User: What surface does this nanobody cover on its target, a thioesterase domain-containing protein from hard ticks (Ixodidae)?

Target: MFLVLPQVKLVSCEQEVAHFEMLVEKPHCNLSGTLHGGMAATLVDFYTCVLLSTAYDRRVLFASTELKTRFLGPAKMGDTILMETLIIHAGRTLACAEMDILDKATKKILVQGTHTAFIVPDEGK

Starting nanobody: QVQLVESGGALVQPGGSLRLSCAASGFTFKIPIVRWYRQAPGKEREWVAGMIVKSGSTSYEDSVKGRFTISRDDARNTVYLQMNSLKPEDTAVYYCNVRSRGNYWGQGTQVTVSS

Backbone model:
């Protein structure tokens, strides 16, 4: 489906680990000029699902059961963030993926995210 | 009961070598990513090396490329950092990090490089 943030670029995807990056710009930021917490949570939600989708031979729909984010440090406007995304479990009924959002230059961990989702049963087609 | 235990830190002369070990136990799920970080006194913790376990792909901070090598022994569930051509600026506490359903950290092992 449509990506909300065309500024996000896939850097690599290899064996259940994907790296995405994004330059933090004004629309991503809160009033203090740092990455908005809600934006970070959206990145975790969406891009973990992008990676999880690659684990299935068919199109699957995910229904989130848990989205957890822990904010450890700010990403400032003008910084590039690296989103290190990994599949923890891709099962028949449940899937789990996680994402660290890092400062690309220093690799400091800024956000830790976990996304658990139920796989919606295929109703035919 | 996840535990990470680093060992192998020591006092060495410039130009020397050390091998750090990180023994992992208590994990009931796969370990996709392992990393080493270090923290010098009064500085923030910084990334040193990383590995995607399944593919074996490695990456290194620029100042350690060619000198440090991250590796893993699946049979022993242990991560290593081979450090060669050590310099005084490598002096730090070295931390093992495992990324698997969260981030797990060891308590660190001290490396001191001085004459």
């Amino acid at each position: 489906m449509f990506l909300v943030l065309p500024q996000v670029k896939l850097v690599s995807c290899e064996q259940e680990v994907a790296h995405f990056e994004m330059l933090v710009e004004k629309p991503h930021c809160n009033l203090s000029g740092t990455l908005h917490g809600g934006m970070a949570a959206t990145l975790v939600d969406f891009y973990t699902c992008v990676l999880l989708s690659t684990a299935y031979d068919r199109r699957v729909l995910f229904a989130s059961t848990e989205l957890k984010t822990r904010f450890l440090g700010p990403a400032k406007m003008g910084d590039t963030i690296l989103m290190e995304t990994l599949i923890i479990h891709a099962g028949r009924t449940l899937a789990c993926a996680e994402m660290d959002i890092l400062d690309k230059a220093t690799k400091k961990i800024l956000v830790q995210g976990t996304h658990t989702a139920f796989i919606v049963p295929d109703e035919g087609k | 009961q996840v535990q990470l235990v680093e060992s192998g830190g020591a006092l060495v002369q410039p130009g020397g070598s050390l091998r750090l070990s990180c023994a992992a136990s208590g994990f009931t799920f796969k370990i996709p990513i392992v990393r080493w970080y270090r923290q010098a006194p009064g500085k923030e913790r910084e990334w040193v090396a990383g590995m995607i376990v399944k593919s074996g792909s490695t990456s290194y901070e620029d100042s350690v490329k060619g000198r440090f090598t991250i590796s893993r022994d699946d049979a022993r569930n242990t991560v290593y950092l081979q450090m060669n051509s050590l310099k005084p600026e490598d002096t730090a506490v070295y931390y093992c990090n495992v990324r698997s359903r969260g981030n797990y950290w060891g308590q660190g092992t001290q490396v001191t490089v001085s004459s």

Advisor: It comes to cover a patch of strands and loops, where the target's hydrophobic V17, L86 and I88 lie among acidic residues such as E14, E16, E84, E98 and D100. Numbering runs sequentially along each chain, without an antibody scheme. All structures and effects here are computed, not measured experimentally.

User: The starting design has no reliable docked position, so its contacts are unknown. Is a mutant with S100F and G102D in CDR3 predicted to bind better, worse or the same?

Advisor: Worse. It doesn't dock convincingly either, so no contacts explain the drop.

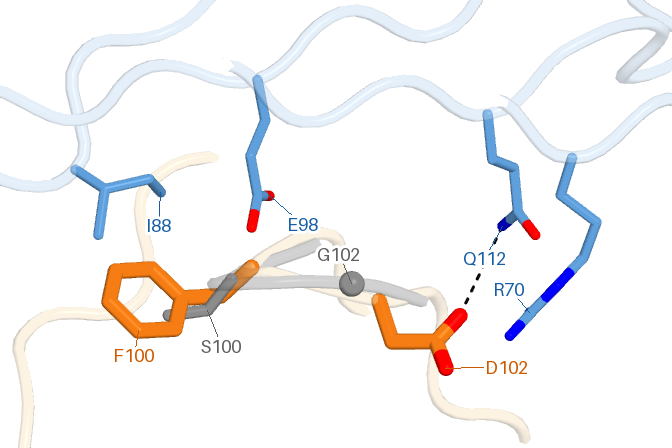
S100F and G102D near target R70, I88, E98 and Q112, with old side chains gray, new ones orange and target residues blue. These views use one predicted model apiece and draw its polar contacts as dashes; the text follows the consensus of the predictions, so the two can differ.

User: Would F29H, at a CDR1 position with no known contacts, help or hurt?

Advisor: Neither, really, in the prediction. The placement stays uncertain, and the starting design remains the current lead.

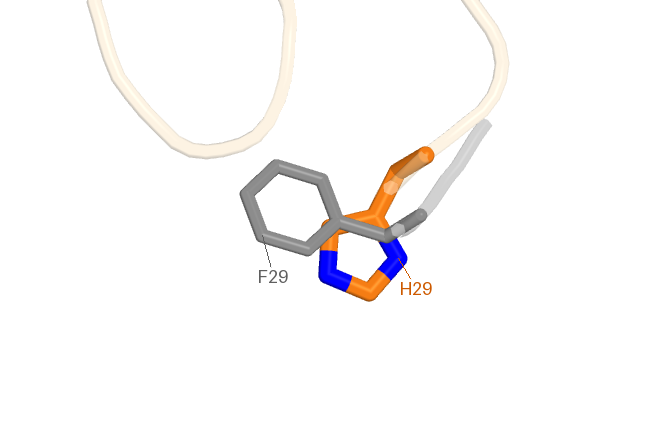
F29H, with no target residue close enough to be drawn.

User: Tell me whether P32L with I33P, also in CDR1 and without known partners, gains or loses affinity.

Advisor: It loses predicted affinity and remains unplaced. Moving a proline could reshape the loop, but that is conjecture.

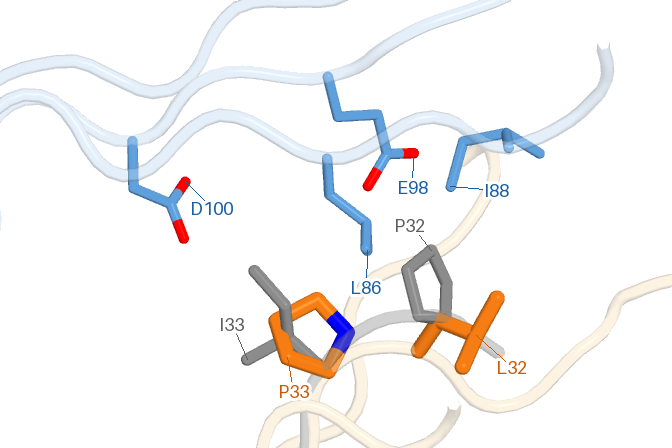
P32L and I33P near target L86, I88, E98 and D100, with the old binder laid onto the new pose.

User: Predict the consequence of pairing I33P with S100V, still with no contacts to go on.

Advisor: Probably weaker engagement, again without a clear binding mode. Both mutants carrying I33P fall behind, though neither isolates it.

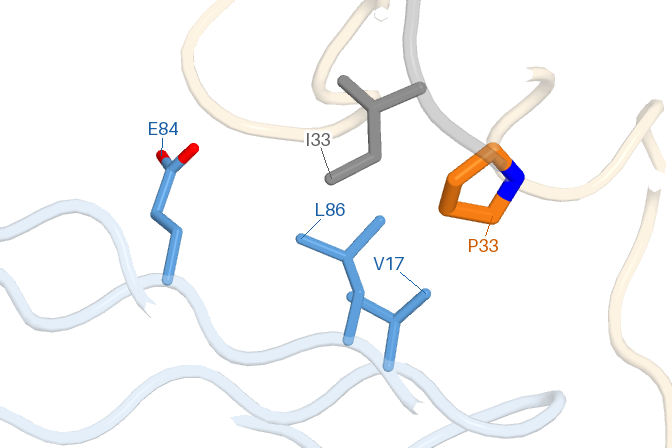
I33P near target V17, E84 and L86.

User: Is R101K in CDR3, where the arginine has no established partner, better, worse or the same?

Advisor: Better, as modelled, and it becomes the current lead. The nanobody now takes a defined position, with its K101 lying against target I88. Lysine keeps the charge, and its hydrocarbon stem suits a hydrophobic neighbor, but arginine has such a stem too, so the contact doesn't fully explain the gain.

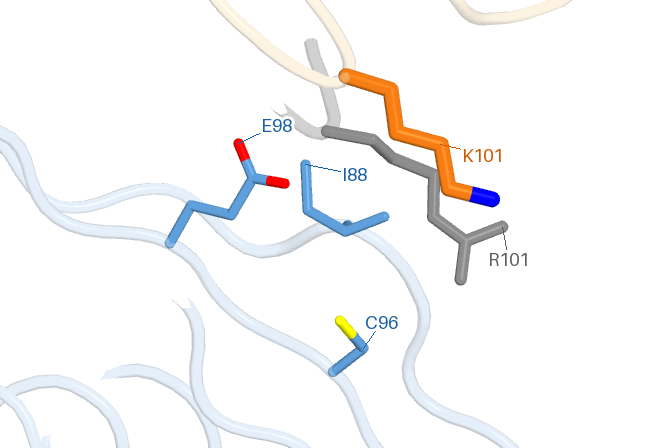
R101K near target I88, C96 and E98.

User: The binder's K54, in CDR2, hydrogen-bonds to target Q15, and its S100 grazes target L86, I88 and E98. Would K54I with S100M help or hurt?

Advisor: Hurt, and badly: the predicted docking dissolves. Isoleucine cannot make that side-chain hydrogen bond, and methionine may crowd the interface. Either could be responsible.

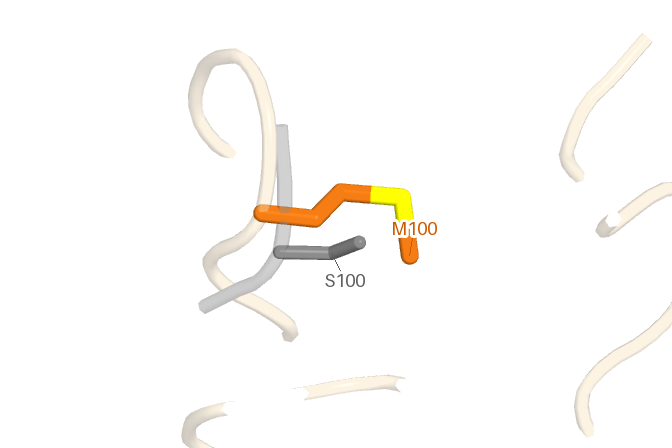
S100M, with no target residue near enough to show.

User: The binder's R35 forms a salt bridge with target E84. Does R35S gain or lose affinity?

Advisor: It loses a great deal of predicted affinity, along with its defined position. Serine is short and neutral, so the missing charge pair is the likely cause.

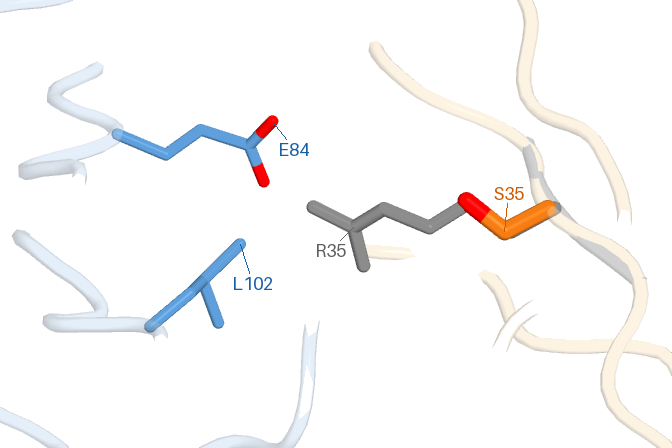
R35S near target E84 and L102, with the mutant laid onto the earlier design's pose.

User: In CDR2, I52 rests against target E14. What does I52S do to engagement?

Advisor: Probably much weaker engagement, with no dependable placement. In this lead, the isoleucine's bulk may help support the interface.

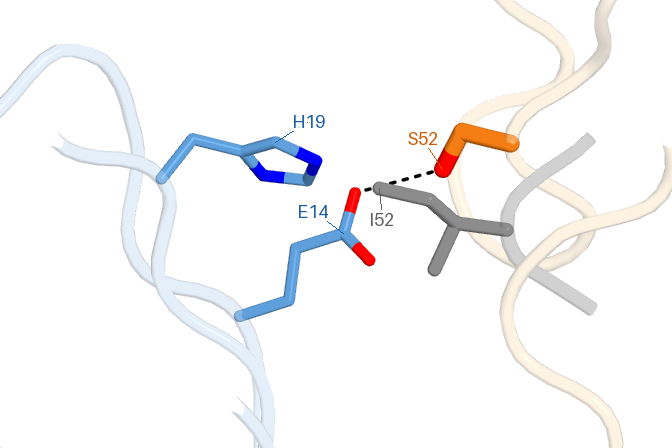
I52S near target E14 and H19.

User: The binder's P32 just brushes target V17 and L86, and its S55 hydrogen-bonds to target E14. Is P32R with S55K better, worse or the same?

Advisor: Better by prediction, so both join R101K in the current lead. The new R32 forms a salt bridge with target E16, lies across V17 and L86, and hydrogen-bonds to the I87 backbone. The binder's K55 leans on target E14 in place of the hydrogen bond. The richer contacts at position 32 suggest that a larger side chain fills unused space, though the substitutions aren't separated.

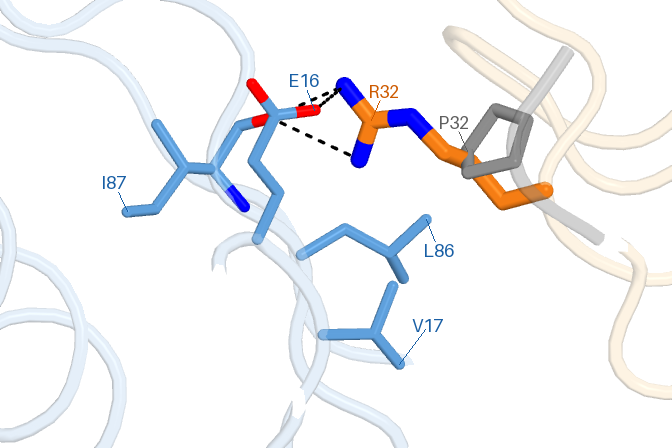
P32R near target E16, V17, L86 and I87.

User: In CDR3, R99 sits against target L86 and D100 and forms salt bridges with E98 and D100. Would R99S help or hurt?

Advisor: It is predicted to hurt severely, leaving no trustworthy pose. Arginine offers a long stem for the leucine and a charged tip for both acids, and serine presumably replaces neither.

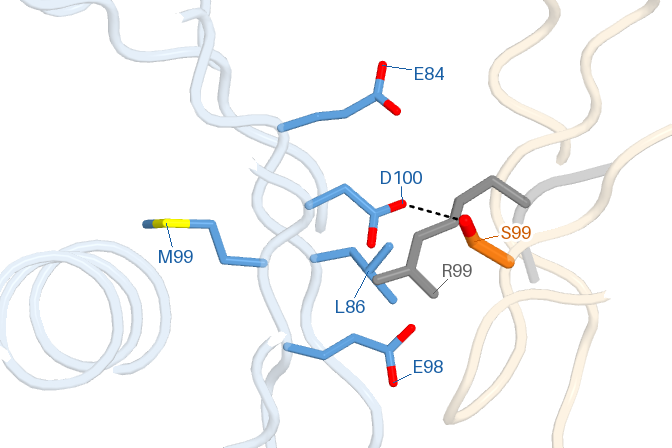
R99S near target E84, L86, E98, M99 and D100.

User: The binder's F29 nestles against target I88, and its G102 backbone hydrogen-bonds to target E98. Does F29Y with G102E gain or lose affinity?

Advisor: It loses heavily in the model and no longer docks clearly. A glutamate beside target E98 could be repelled, but the tyrosine's added hydroxyl may also contribute.

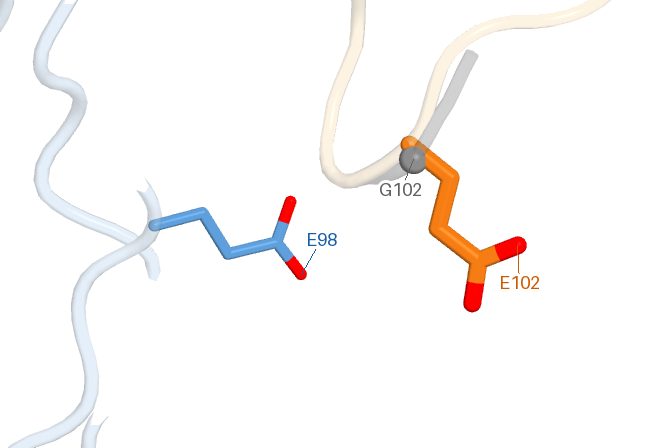
G102E near target E98, with the mutant overlaid on the earlier design's pose.

User: Predict the consequence of K54R, S100D, K101R and G102E together. The old residues respectively bond to target Q15, skim L86, I88 and E98, lean on I88, and bond to E98.

Advisor: Probably far weaker engagement, with the placement lost. Two new acids facing an acidic surface are plausible culprits, although none of the substitutions is isolated.

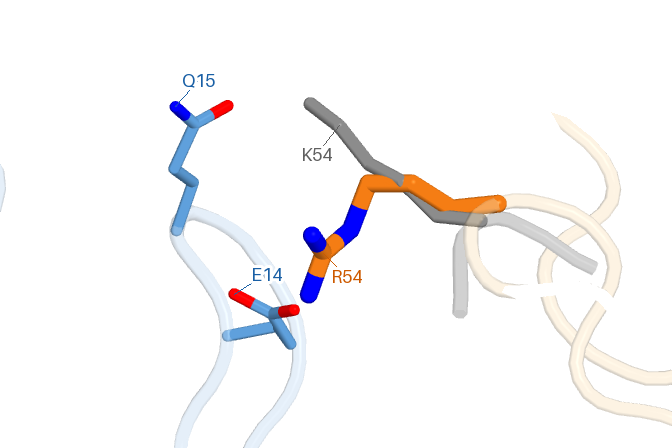
K54R near target E14 and Q15, with the mutant overlaid on the earlier design's pose.

User: The binder's K30 and R35 form salt bridges with target E16 and E84, while its G102 and N103 hydrogen-bond to target E98 and D100. Is K30R, R35K, G102N and N103D together better, worse or the same?

Advisor: Far worse, as computed, with no settled pose. The first two keep their charge but alter their reach, G102N adds bulk, and N103D puts an acid by target D100. Any of these might matter.

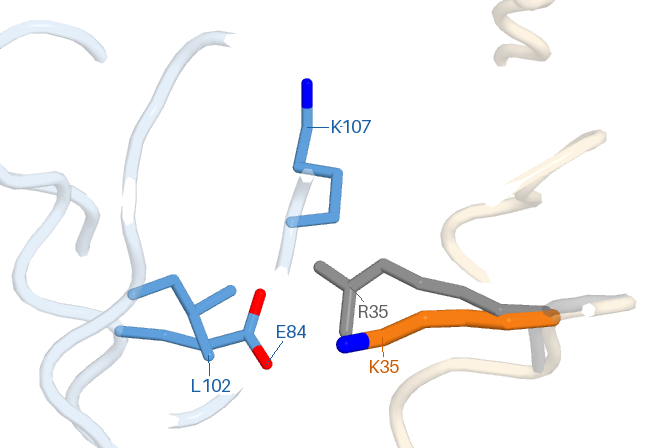
R35K near target E84, L102 and K107, with the mutant overlaid on the earlier design's pose.

User: Would S100Y alone help or hurt, given the serine's light contact with target L86, I88 and E98?

Advisor: Hurt, according to the prediction. The tyrosine only skims target L86 and I88. The binder's R99 gains a salt bridge with target E84, but its F29 comes off target I88. The ring seems to disturb its neighbors while adding little itself.

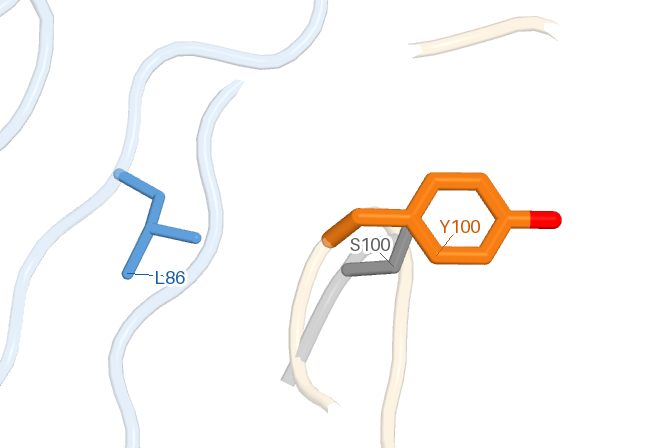
S100Y near target L86.

User: Does combining R35V, K55R, R99K and G102N gain or lose affinity? The old residues respectively meet target E84, E14, the L86–E98–D100 group, and E98.

Advisor: Predicted affinity falls sharply, and the docking becomes unreliable. Valine cannot pair with target E84, which echoes R35S, but the other substitutions may share the blame.

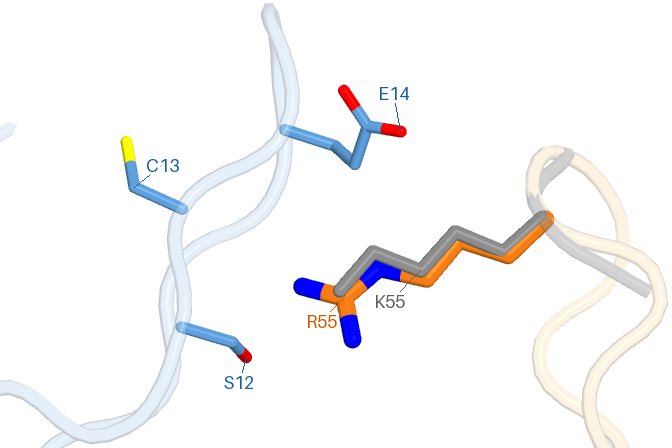
K55R near target S12, C13 and E14, with the mutant overlaid on the earlier design's pose.

User: The binder's F29 contacts target I88, and its R32 reaches target E16, V17, L86 and I87. What do F29T and R32K do to engagement?

Advisor: Probably weaker engagement. The threonine finds no steady partner, and the lysine keeps the other contacts but loses target V17. Although the binder's K54 now also rests on target Q15, the reduced hydrophobic coverage likely outweighs that.

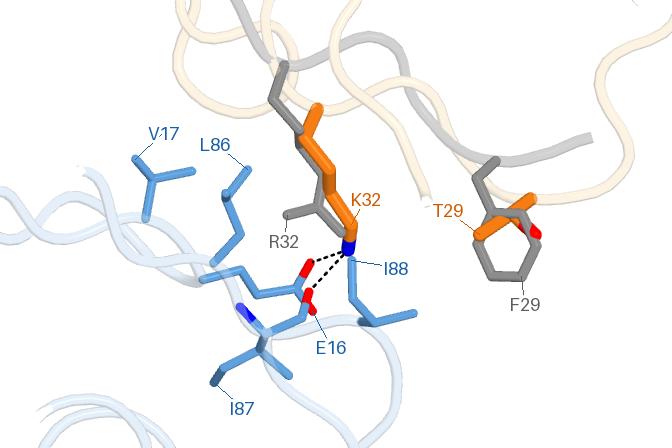
R32K and F29T near target E16, V17, L86, I87 and I88.

User: The binder's I33 lies against target E84, and its S100 lightly touches target L86, I88 and E98. Is I33H with S100R better, worse or the same?

Advisor: Much worse in the prediction, with no credible placement. Added positive charge is evidently not enough, and either side chain may simply fit poorly.

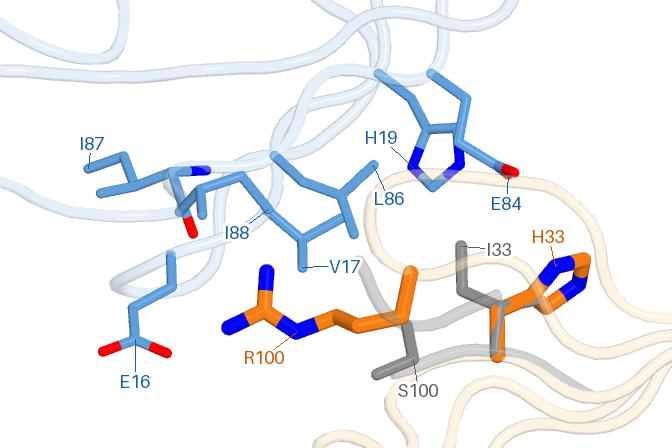
I33H and S100R near target V17, E84, L86 and I88, with the mutant overlaid on the earlier design's pose.

User: Would R32F, I52S, K55S and K101R together help or hurt? In the current lead, R32 meets target E16, V17, L86 and I87, I52 now just grazes H19, K55 leans on E14, and K101 on I88.

Advisor: They are predicted to help, and this mutant takes the lead. The binder's F32 gives up the polar contacts but spans target V17, L86 and I88, a natural match for an aromatic ring. Its S52 and S55 both hydrogen-bond to target E14, and its R101 still rests on I88. No substitution earns the credit alone, and since I52S is very costly in an earlier lead, its effect apparently depends on its surroundings.

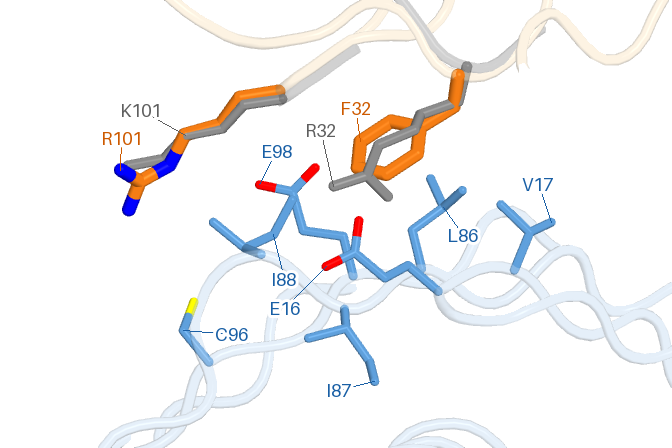
R32F and K101R near target E16, V17, L86, I87, I88, C96 and E98.

User: Which design is best overall?

Advisor: That mutant: QVQLVESGGALVQPGGSLRLSCAASGFTFKIFIVRWYRQAPGKEREWVAGMSVKSGSTSYEDSVKGRFTISRDDARNTVYLQMNSLKPEDTAVYYCNVRSRGNYWGQGTQVTVSS

Positions 55 and 101 have reverted, so it differs from the start only by P32F and I52S. It is predicted to bind far better than the start, with moderate confidence in the interface.

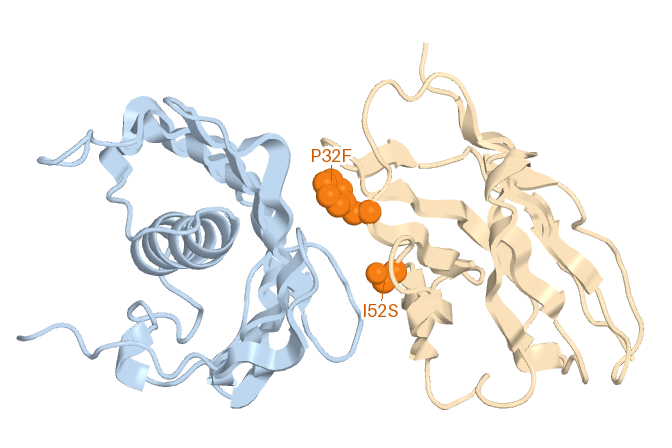
The whole final complex, with the target pale blue, the binder pale orange and side chains that differ from the start as orange spheres.

User: What does this target want from a binder?

Advisor: The predictions favor hydrophobic cover for the target's V17, L86 and I88, supplied by the binder's F29 and F32 and the stems of R99 and R101. Around that, they favor positive charges matched to target acids: K30 to E16, R35 to E84, and R99 to E98 and D100. The two arginines at 35 and 99 have the clearest support, since replacing either alone with serine is very costly.

Hydrogen bonds complete the rim, from the binder's S52 and S55 to target E14, K54 to Q15, the G102 backbone to E98, and N103 to D100. In the framework, Y37 and W47 meet target K107, and E44 pairs with target K108, though no substitution tests these.

The predictions discourage bulk at binder position 100. On the weaker evidence of combined substitutions, they also favor keeping I33 and G102, and keeping new acids out of CDR3, where they would face the target's E98 and D100.